# Designing a minibinder for a DUF5050 domain-containing protein from Biomphalaria glabrata

Target sequence: MLFYTDYGLNVIASVNLDGSHFQNVISSGLDSPRGLTLNPKTRTIFWTDWGQNPRIESASYDGTNRQVLISTDIRWPNSIAIDLDNNRLYYVDGTLGKIESSDLSGNDRQILFRDNGAHFYGIDVFGGYIYYTDWARR

Starting binder: DKLEEAKKLAEKIFRENNVGSVQVAVDDDDEEFQEELIAFRLKLANSAKNKDKLVEPDVYIKKIPKSR

In silico complex, binder last:
Amino acid sequence: MLFYTDYGLNVIASVNLDGSHFQNVISSGLDSPRGLTLNPKTRTIFWTDWGQNPRIESASYDGTNRQVLISTDIRWPNSIAIDLDNNRLYYVDGTLGKIESSDLSGNDRQILFRDNGAHFYGIDVFGGYIYYTDWARR
Amino acid sequence: DKLEEAKKLAEKIFRENNVGSVQVAVDDDDEEFQEELIAFRLKLANSAKNKDKLVEPDVYIKKIPKSR
């Protein structure tokens, strides 16, 4: 099963790896969805929206139980990742130049670091490390 | 294999739509290709401005500090 954000249609969609069973998981209330990560153990999706109300949200794989997790001190959340071993979310902000973490409920927010000249774009987490990209530095 | 199928489908979706991000639901037993999935997802994100040409990004790495 594959999930993706579509910022042209403003949906979050899913499809099986063979291309069958397409569905719109979230089809309303999205401004500019971009980053997406999954918790396959709880069947939960998390996504970023950098539109007029910048935020991070979650929902079940079927679109139920939708919640806003983070809506303060956030401007351009380009990407989000999950650390399943420690149950933490990691996300970048391209305008604020920070990489931040929270628990899976959007609480206990901590800034990992700032880079004043950065434009952070992608992030992932594996093996105790953060992997990220910075469009200001390629 | 499943990784190749997932990458081919993700590239097709990326080409045909206005994709912000793609994620594949994998269980814990598939960790052997996690590093390839990381590189692939970062490449897609890095190519968002020119989806006709996927561009390998410069990837930066930070160690996660101990939780307090």

All structures and binding effects here are computed, not measured.

## Step 1: K to Y at position 62

The binder's strand residue K62 rests on target F113 and pairs backbones with I130. Would this swap make the complex more or less stable?

About equally stable, the prediction says, so the starting binder remains the current lead. Y62 adds contact with target L112 and keeps the backbone hydrogen bond, which may matter more than the side chain.

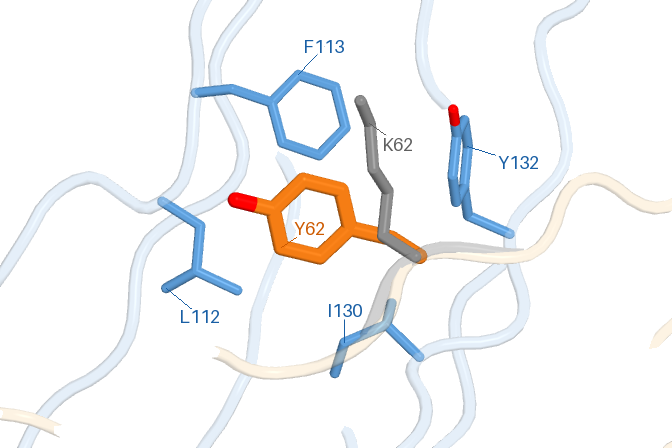
K to Y at position 62 beside target L112, F113, I130 and Y132, with the old side chain gray, the new one orange and target residues blue. These views use one predicted model apiece and draw its polar contacts as dashes; the text follows the consensus of the predictions, so the two can differ.

## Step 2: L to A at position 42

L42, in the binder's second helix, lies against target G122, I123, Y131 and T133. Could alanine weaken the interaction?

Unlikely; predicted binding stays similar, and the swap is dropped. A42 makes no lasting contact, but binder V59 moves onto target T133 and W135, perhaps compensating.

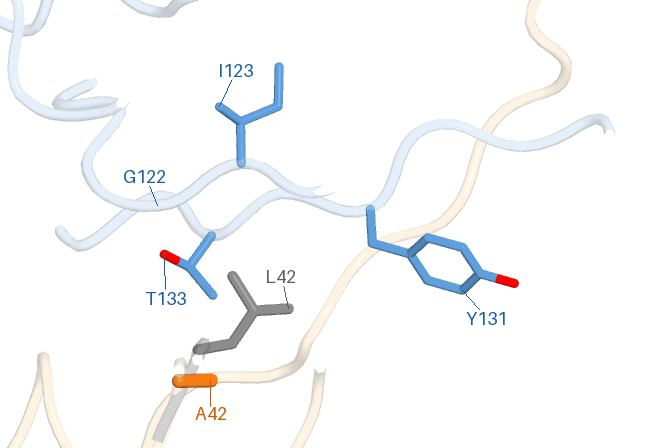
L to A at position 42, with target G122, I123, Y131 and T133.

## Step 3: L to F at position 9, R to M at 41, I to L at 61

The binder's first helix sets L9 against target L2 and L17. Its R41 forms a salt bridge with target D124, and its I61 touches Y129 and Y131. What is the net effect on binding?

A predicted loss, with no reliable bound structure. Methionine cannot form the salt bridge, a plausible cost, but any of the swaps could be responsible.

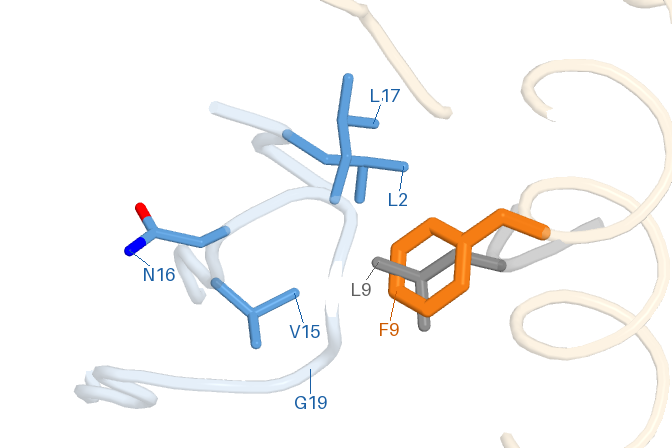
L to F at position 9, with target L2, V15, N16, L17 and G19.

## Step 4: I to L at position 64

Just past the binder's second strand, I64 contacts target Y90, G128, Y129 and I130, with a backbone hydrogen bond to G128. What happens to binding?

It is predicted to rise sharply, making this the current lead. L64 keeps those partners; leucine branches farther from the backbone and may fit them better. Distant contacts change too: binder K2, L9 and N17 gain target L17, V15 and D6 respectively, while binder I13 leaves L2 and N18 leaves Y7.

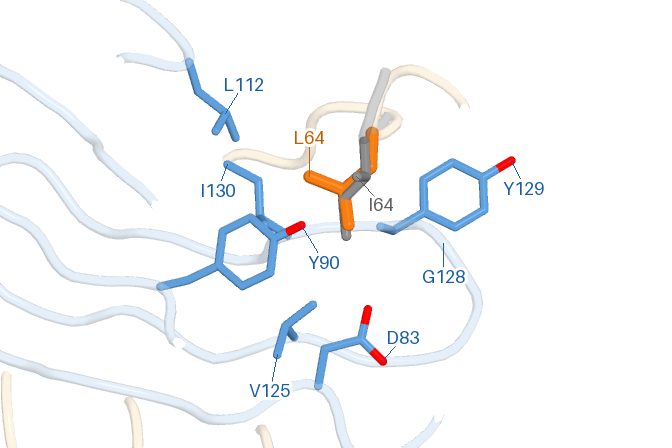
I to L at position 64, with target D83, Y90, L112, V125, G128, Y129 and I130.

## Step 5: A to K at position 6, V to Y at 19, V to A at 22

Binder A6 grazes target L2 and L17, V19 rests on Y7, and V22 brushes Y4 and T5. Is complex formation favored or disfavored?

Strongly disfavored in the prediction. Binder Y19 only skims target Y7, K6 and A22 make faint contact, and the distant contacts gained in step 4 vanish. No single swap can be blamed.

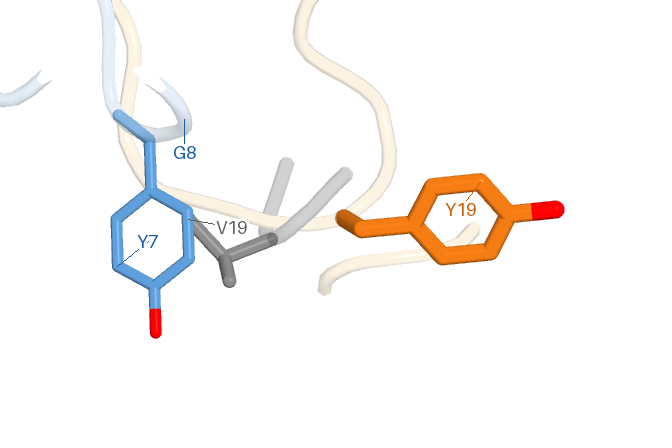
V to Y at position 19, with target Y7 and G8.

## Step 6: A to E at position 6

A6, in the binder's first helix, lies just within reach of target L2 and L17. Does glutamate improve affinity?

No, predicted affinity drops steeply. E6 presses on target L17, and binder K2, L9, I13, N17 and N18 undo their step 4 changes. A long, charged side chain may suit this nonpolar patch poorly, which also fits the lysine in step 5.

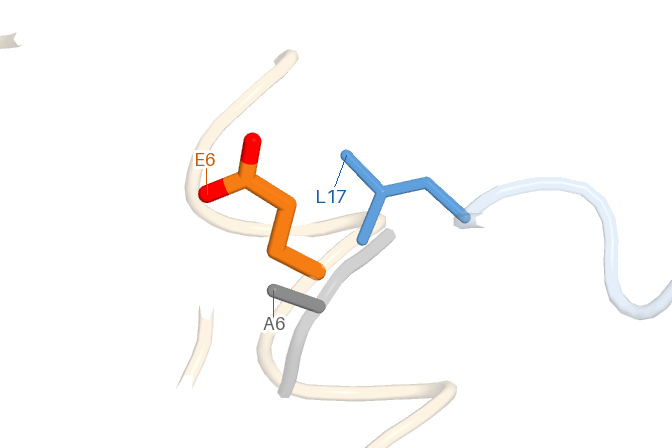
A to E at position 6, with target L17.

## Step 7: V to I at position 24, A to S at 48, K to G at 49

Binder strand residue V24 touches target L2, while loop residues A48 and K49 touch Y121 and W135 respectively. Would the complex become more or less stable?

More stable, as modelled, and all three swaps enter the current lead. I24 stays on target L2 and G49 has no lasting contact. S48 touches target W135 and hydrogen-bonds to Y121. Its hydroxyl may help, though the swaps share the credit.

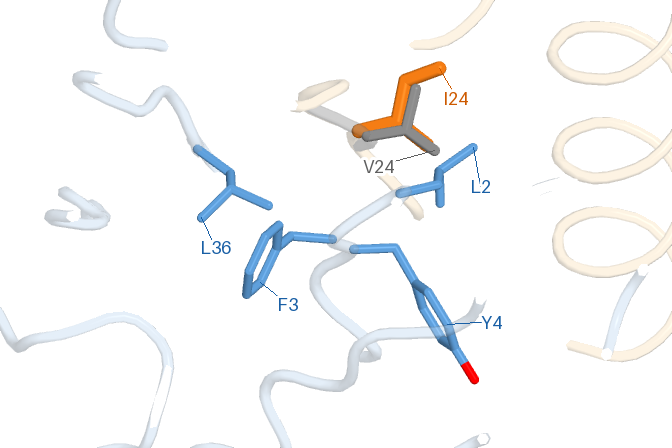
V to I at position 24, with target L2, F3, Y4 and L36.

## Step 8: K to R at position 63

Binder strand residue K63 lies against target Y129. Could arginine weaken the interaction?

Yes, a large weakening is predicted. R63 keeps both the charge and the contact, so local chemistry offers no explanation. The distant step 4 changes reverse again.

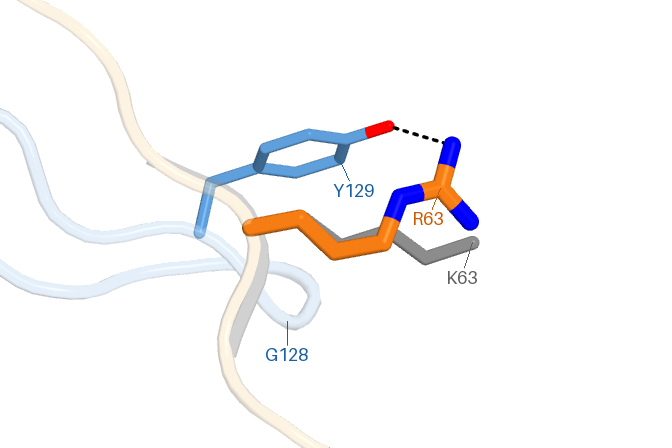
K to R at position 63, with target G128 and Y129.

## Step 9: L to M at position 42, S to T at 48, L to I at 64

Binder L42 contacts target G122, I123 and Y131, and S48 contacts Y121 and W135. L64 sits among target Y90, V125 and G128 to I130. What is the net effect on binding?

A large predicted loss, with the binder repositioned. M42 adds target D124, T48 loses the hydrogen bond to Y121, and I64 retains only a backbone bond, now to I130. That lost packing is a suspect, but is not isolated here.

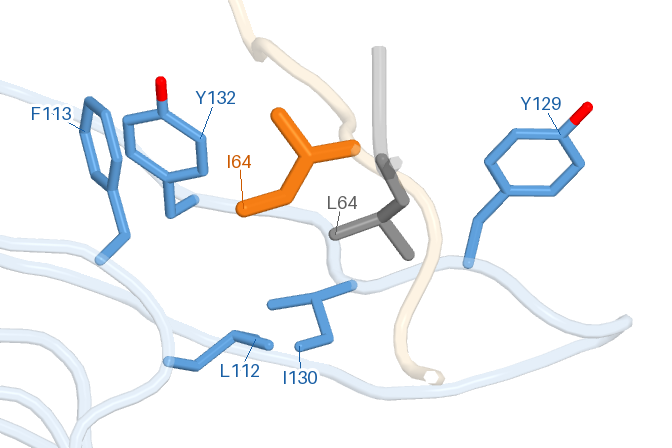
L to I at position 64, with target L112, F113, Y129, I130 and Y132 and the old binder overlaid on the new pose.

## Step 10: L to I at position 64

Binder L64 has the same surroundings, including its backbone bond to target G128. What happens to binding with this swap alone?

It is expected to fall sharply. The binder shifts, I64 moves to target F113, I130 and Y132, and the distant step 4 changes reverse. This swap alone suffices for a large loss, suggesting that leucine's shape helps hold the binder in place.

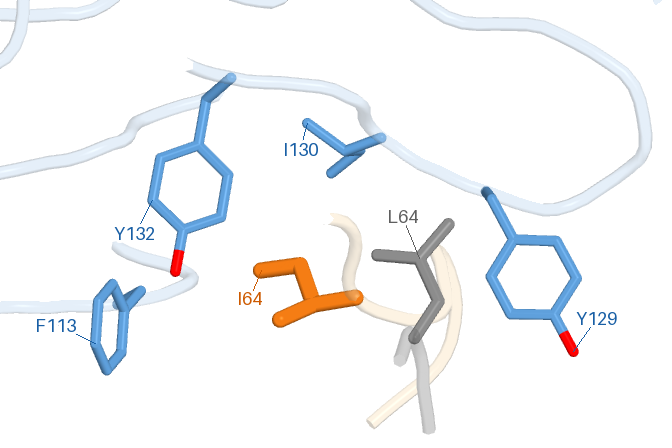
L to I at position 64, with target F113, Y129, I130 and Y132 and the old binder overlaid on the new pose.

## Step 11: L to A at position 42, Y to K at 60

Binder L42 touches target G122, I123 and Y131. Binder Y60 rests on target Y132 and hydrogen-bonds to the backbones of Y132 and R137. Is complex formation favored or disfavored?

Heavily disfavored, by prediction. K60 keeps those contacts, but A42 loses its own and the binder shifts. Alanine was tolerated in the starting binder, so the cause may be the lysine, the combination or the changed lead.

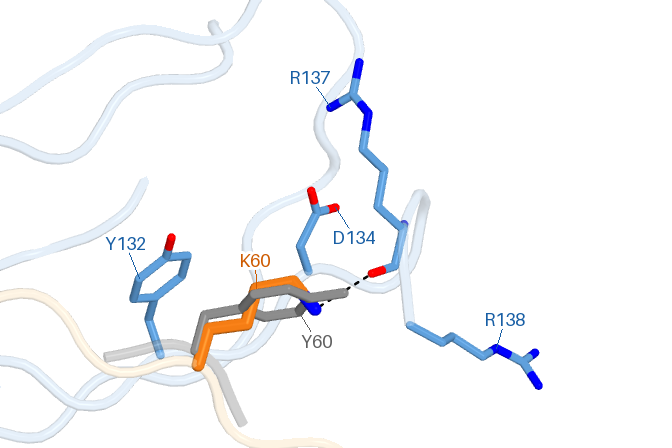
Y to K at position 60, with target Y132, D134, R137 and R138.

## Step 12: I to M at position 24, L to K at 42

Binder I24 meets target L2, and L42 covers G122, I123 and Y131. Do these swaps improve affinity?

No, computed affinity drops greatly, and no dependable bound structure emerges. Burying lysine's charge on a largely nonpolar surface could be costly, though methionine may contribute.

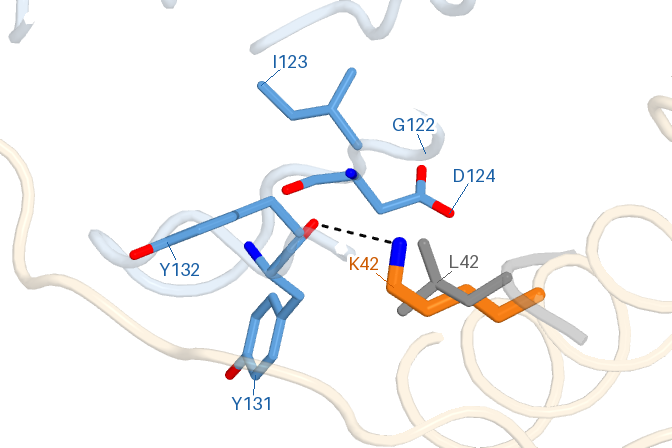
L to K at position 42, with target G122, I123, D124, Y131 and Y132.

## Step 13: N to E at position 46

N46, in the binder's second helix, hydrogen-bonds to target W135. Would glutamate make the complex more or less stable?

More stable in the prediction, and it joins the current lead. E46 keeps the hydrogen bond, lies against W135 and forms a salt bridge with target R138. Its extra reach and negative charge probably explain the gain.

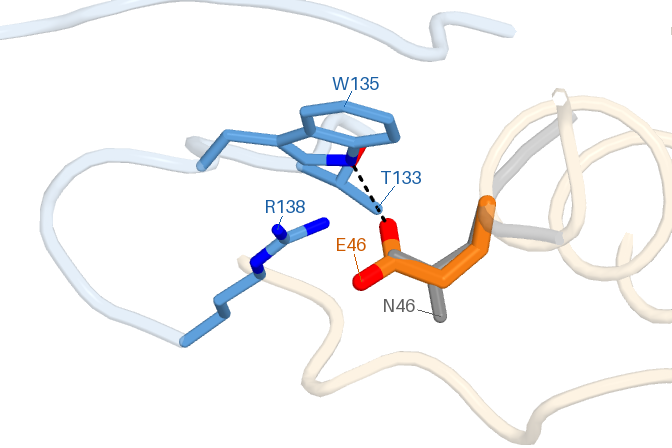
N to E at position 46, with target T133, W135 and R138.

## Step 14: L to V at position 9

Binder L9 nestles against target L2, V15 and L17. Could valine weaken the interaction?

Unlikely; predicted binding holds steady, and leucine stays. V9 reaches only target L17, but binder E5 now touches L17 too, perhaps offsetting the smaller side chain.

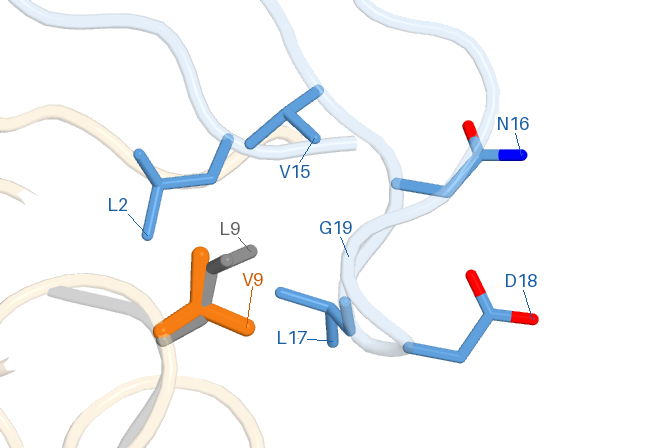
L to V at position 9, with target L2, V15, N16, L17, D18 and G19.

## Step 15: Y to K at position 60

Binder Y60 still lies on target Y132, bonded to the backbones of Y132 and R137. What is the net effect of lysine alone?

A predicted loss. K60 keeps these contacts, while binder V19 and S21 leave target Y7 and P57 leaves T133. An aromatic ring may pack better here than a flexible cation near target R137 and R138.

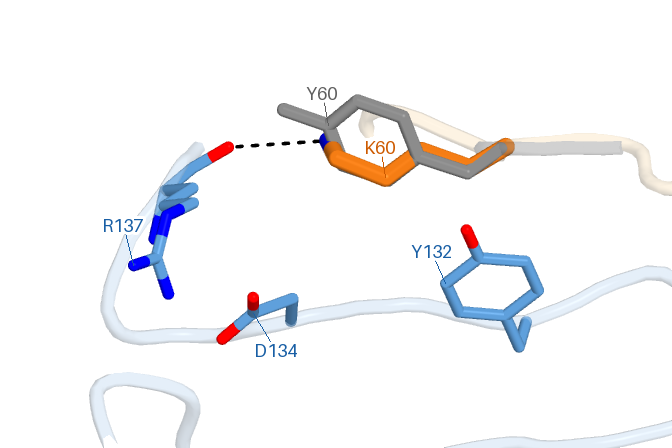
Y to K at position 60, with target Y132, D134 and R137.

## Step 16: L to V at position 42, A to K at 45, D to Q at 58

Binder L42 contacts target G122, I123 and Y131. A45 skims target S79, Y121, G122 and W135, and D58 skims Y132, T133 and R138. What happens to binding?

It is predicted to fall steeply, leaving no trustworthy bound structure. The swaps add positive charge and remove negative charge near target arginines, a possible cause that cannot be separated from valine's effect.

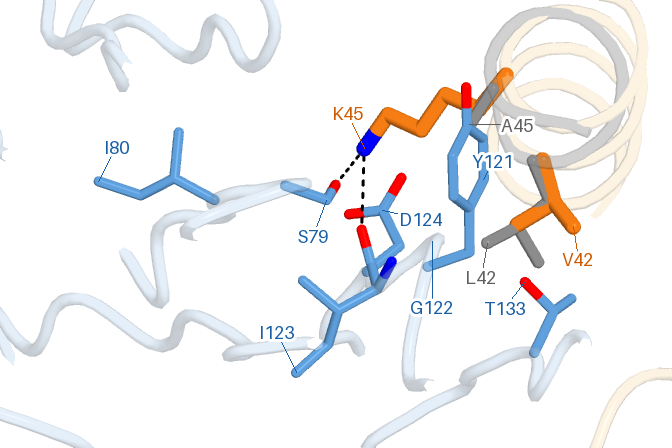
A to K at position 45 and L to V at 42, with target S79, I80, Y121, G122, I123, D124 and T133.

## Step 17: L to M at position 9

Binder L9 still touches target L2, V15 and L17. Is complex formation favored or disfavored by methionine?

Neither, as modelled, so leucine remains. M9 holds target L2 and V15, while binder E5 and A6 cover L17. This patch seems to accept several aliphatic shapes.

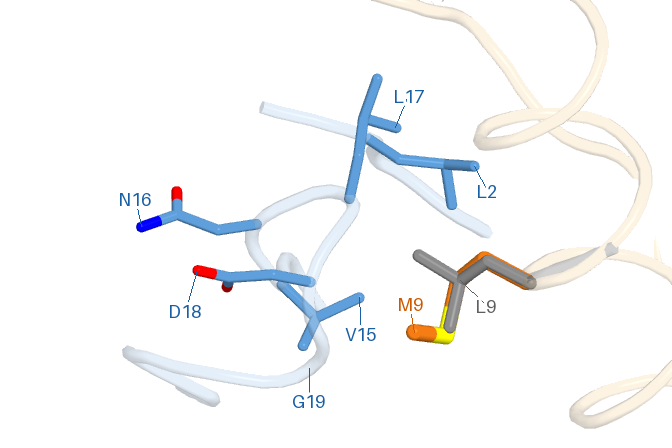
L to M at position 9, with target L2, V15, N16, L17, D18 and G19.

## Step 18: N to S at position 17, A to L at 45

Binder loop residue N17 hydrogen-bonds to target D6, and helix residue A45 only brushes S79, Y121, G122 and W135. Do these swaps improve affinity?

Yes, predicted affinity improves, and both are kept. S17 loses the hydrogen bond, while L45 settles against target R34 and Y121. Leucine plausibly fills space that alanine left open, though neither swap is tested alone.

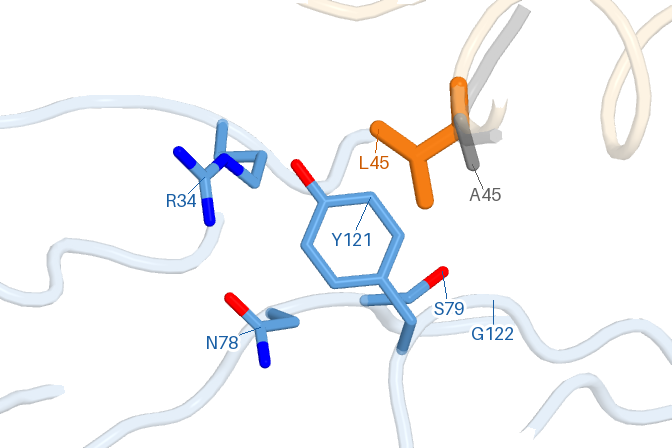
A to L at position 45, with target R34, N78, S79, Y121 and G122.

## The final design

The best design combines steps 4, 7, 13 and 18, and is predicted to bind far better than the start.

Final binder: DKLEEAKKLAEKIFRESNVGSVQIAVDDDDEEFQEELIAFRLKLLESSGNKDKLVEPDVYIKKLPKSR

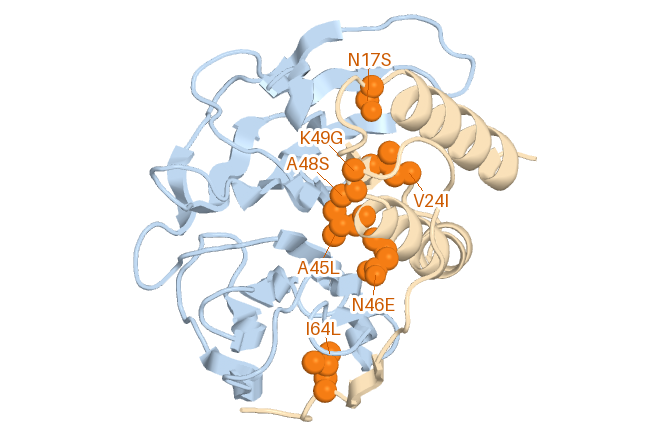
The final complex, with the target pale blue, the binder pale orange and side chains that differ from the start as orange spheres.

## What this target wants

The predictions favor a binder that pairs backbones with two stretches of the target. Binder positions 21 to 27 run along target Y7 to M1, two residues out of their starting register, and positions 60 to 64 run along Y132 to G128. The clearest side-chain preferences are leucine at binder position 64 and glutamate at 46, facing target W135 and R138. Tyrosine at 60 and lysine at 63 are worth keeping.

The best model also places binder R41 against target D124, with nonpolar I38, L42 and L45 along the same helix. Leucine at 45, isoleucine at 24 and serine at 48 have support only in combinations. Binder position 9 accepts leucine, valine or methionine, and 62 accepts tyrosine in the starting design.

The predictions argue against isoleucine at binder position 64, arginine at 63, lysine at 60 and glutamate at 6, and less certainly against lysine at 6, 42 or 45. Even a conservative swap can alter distant contacts, so each is best judged across the whole interface.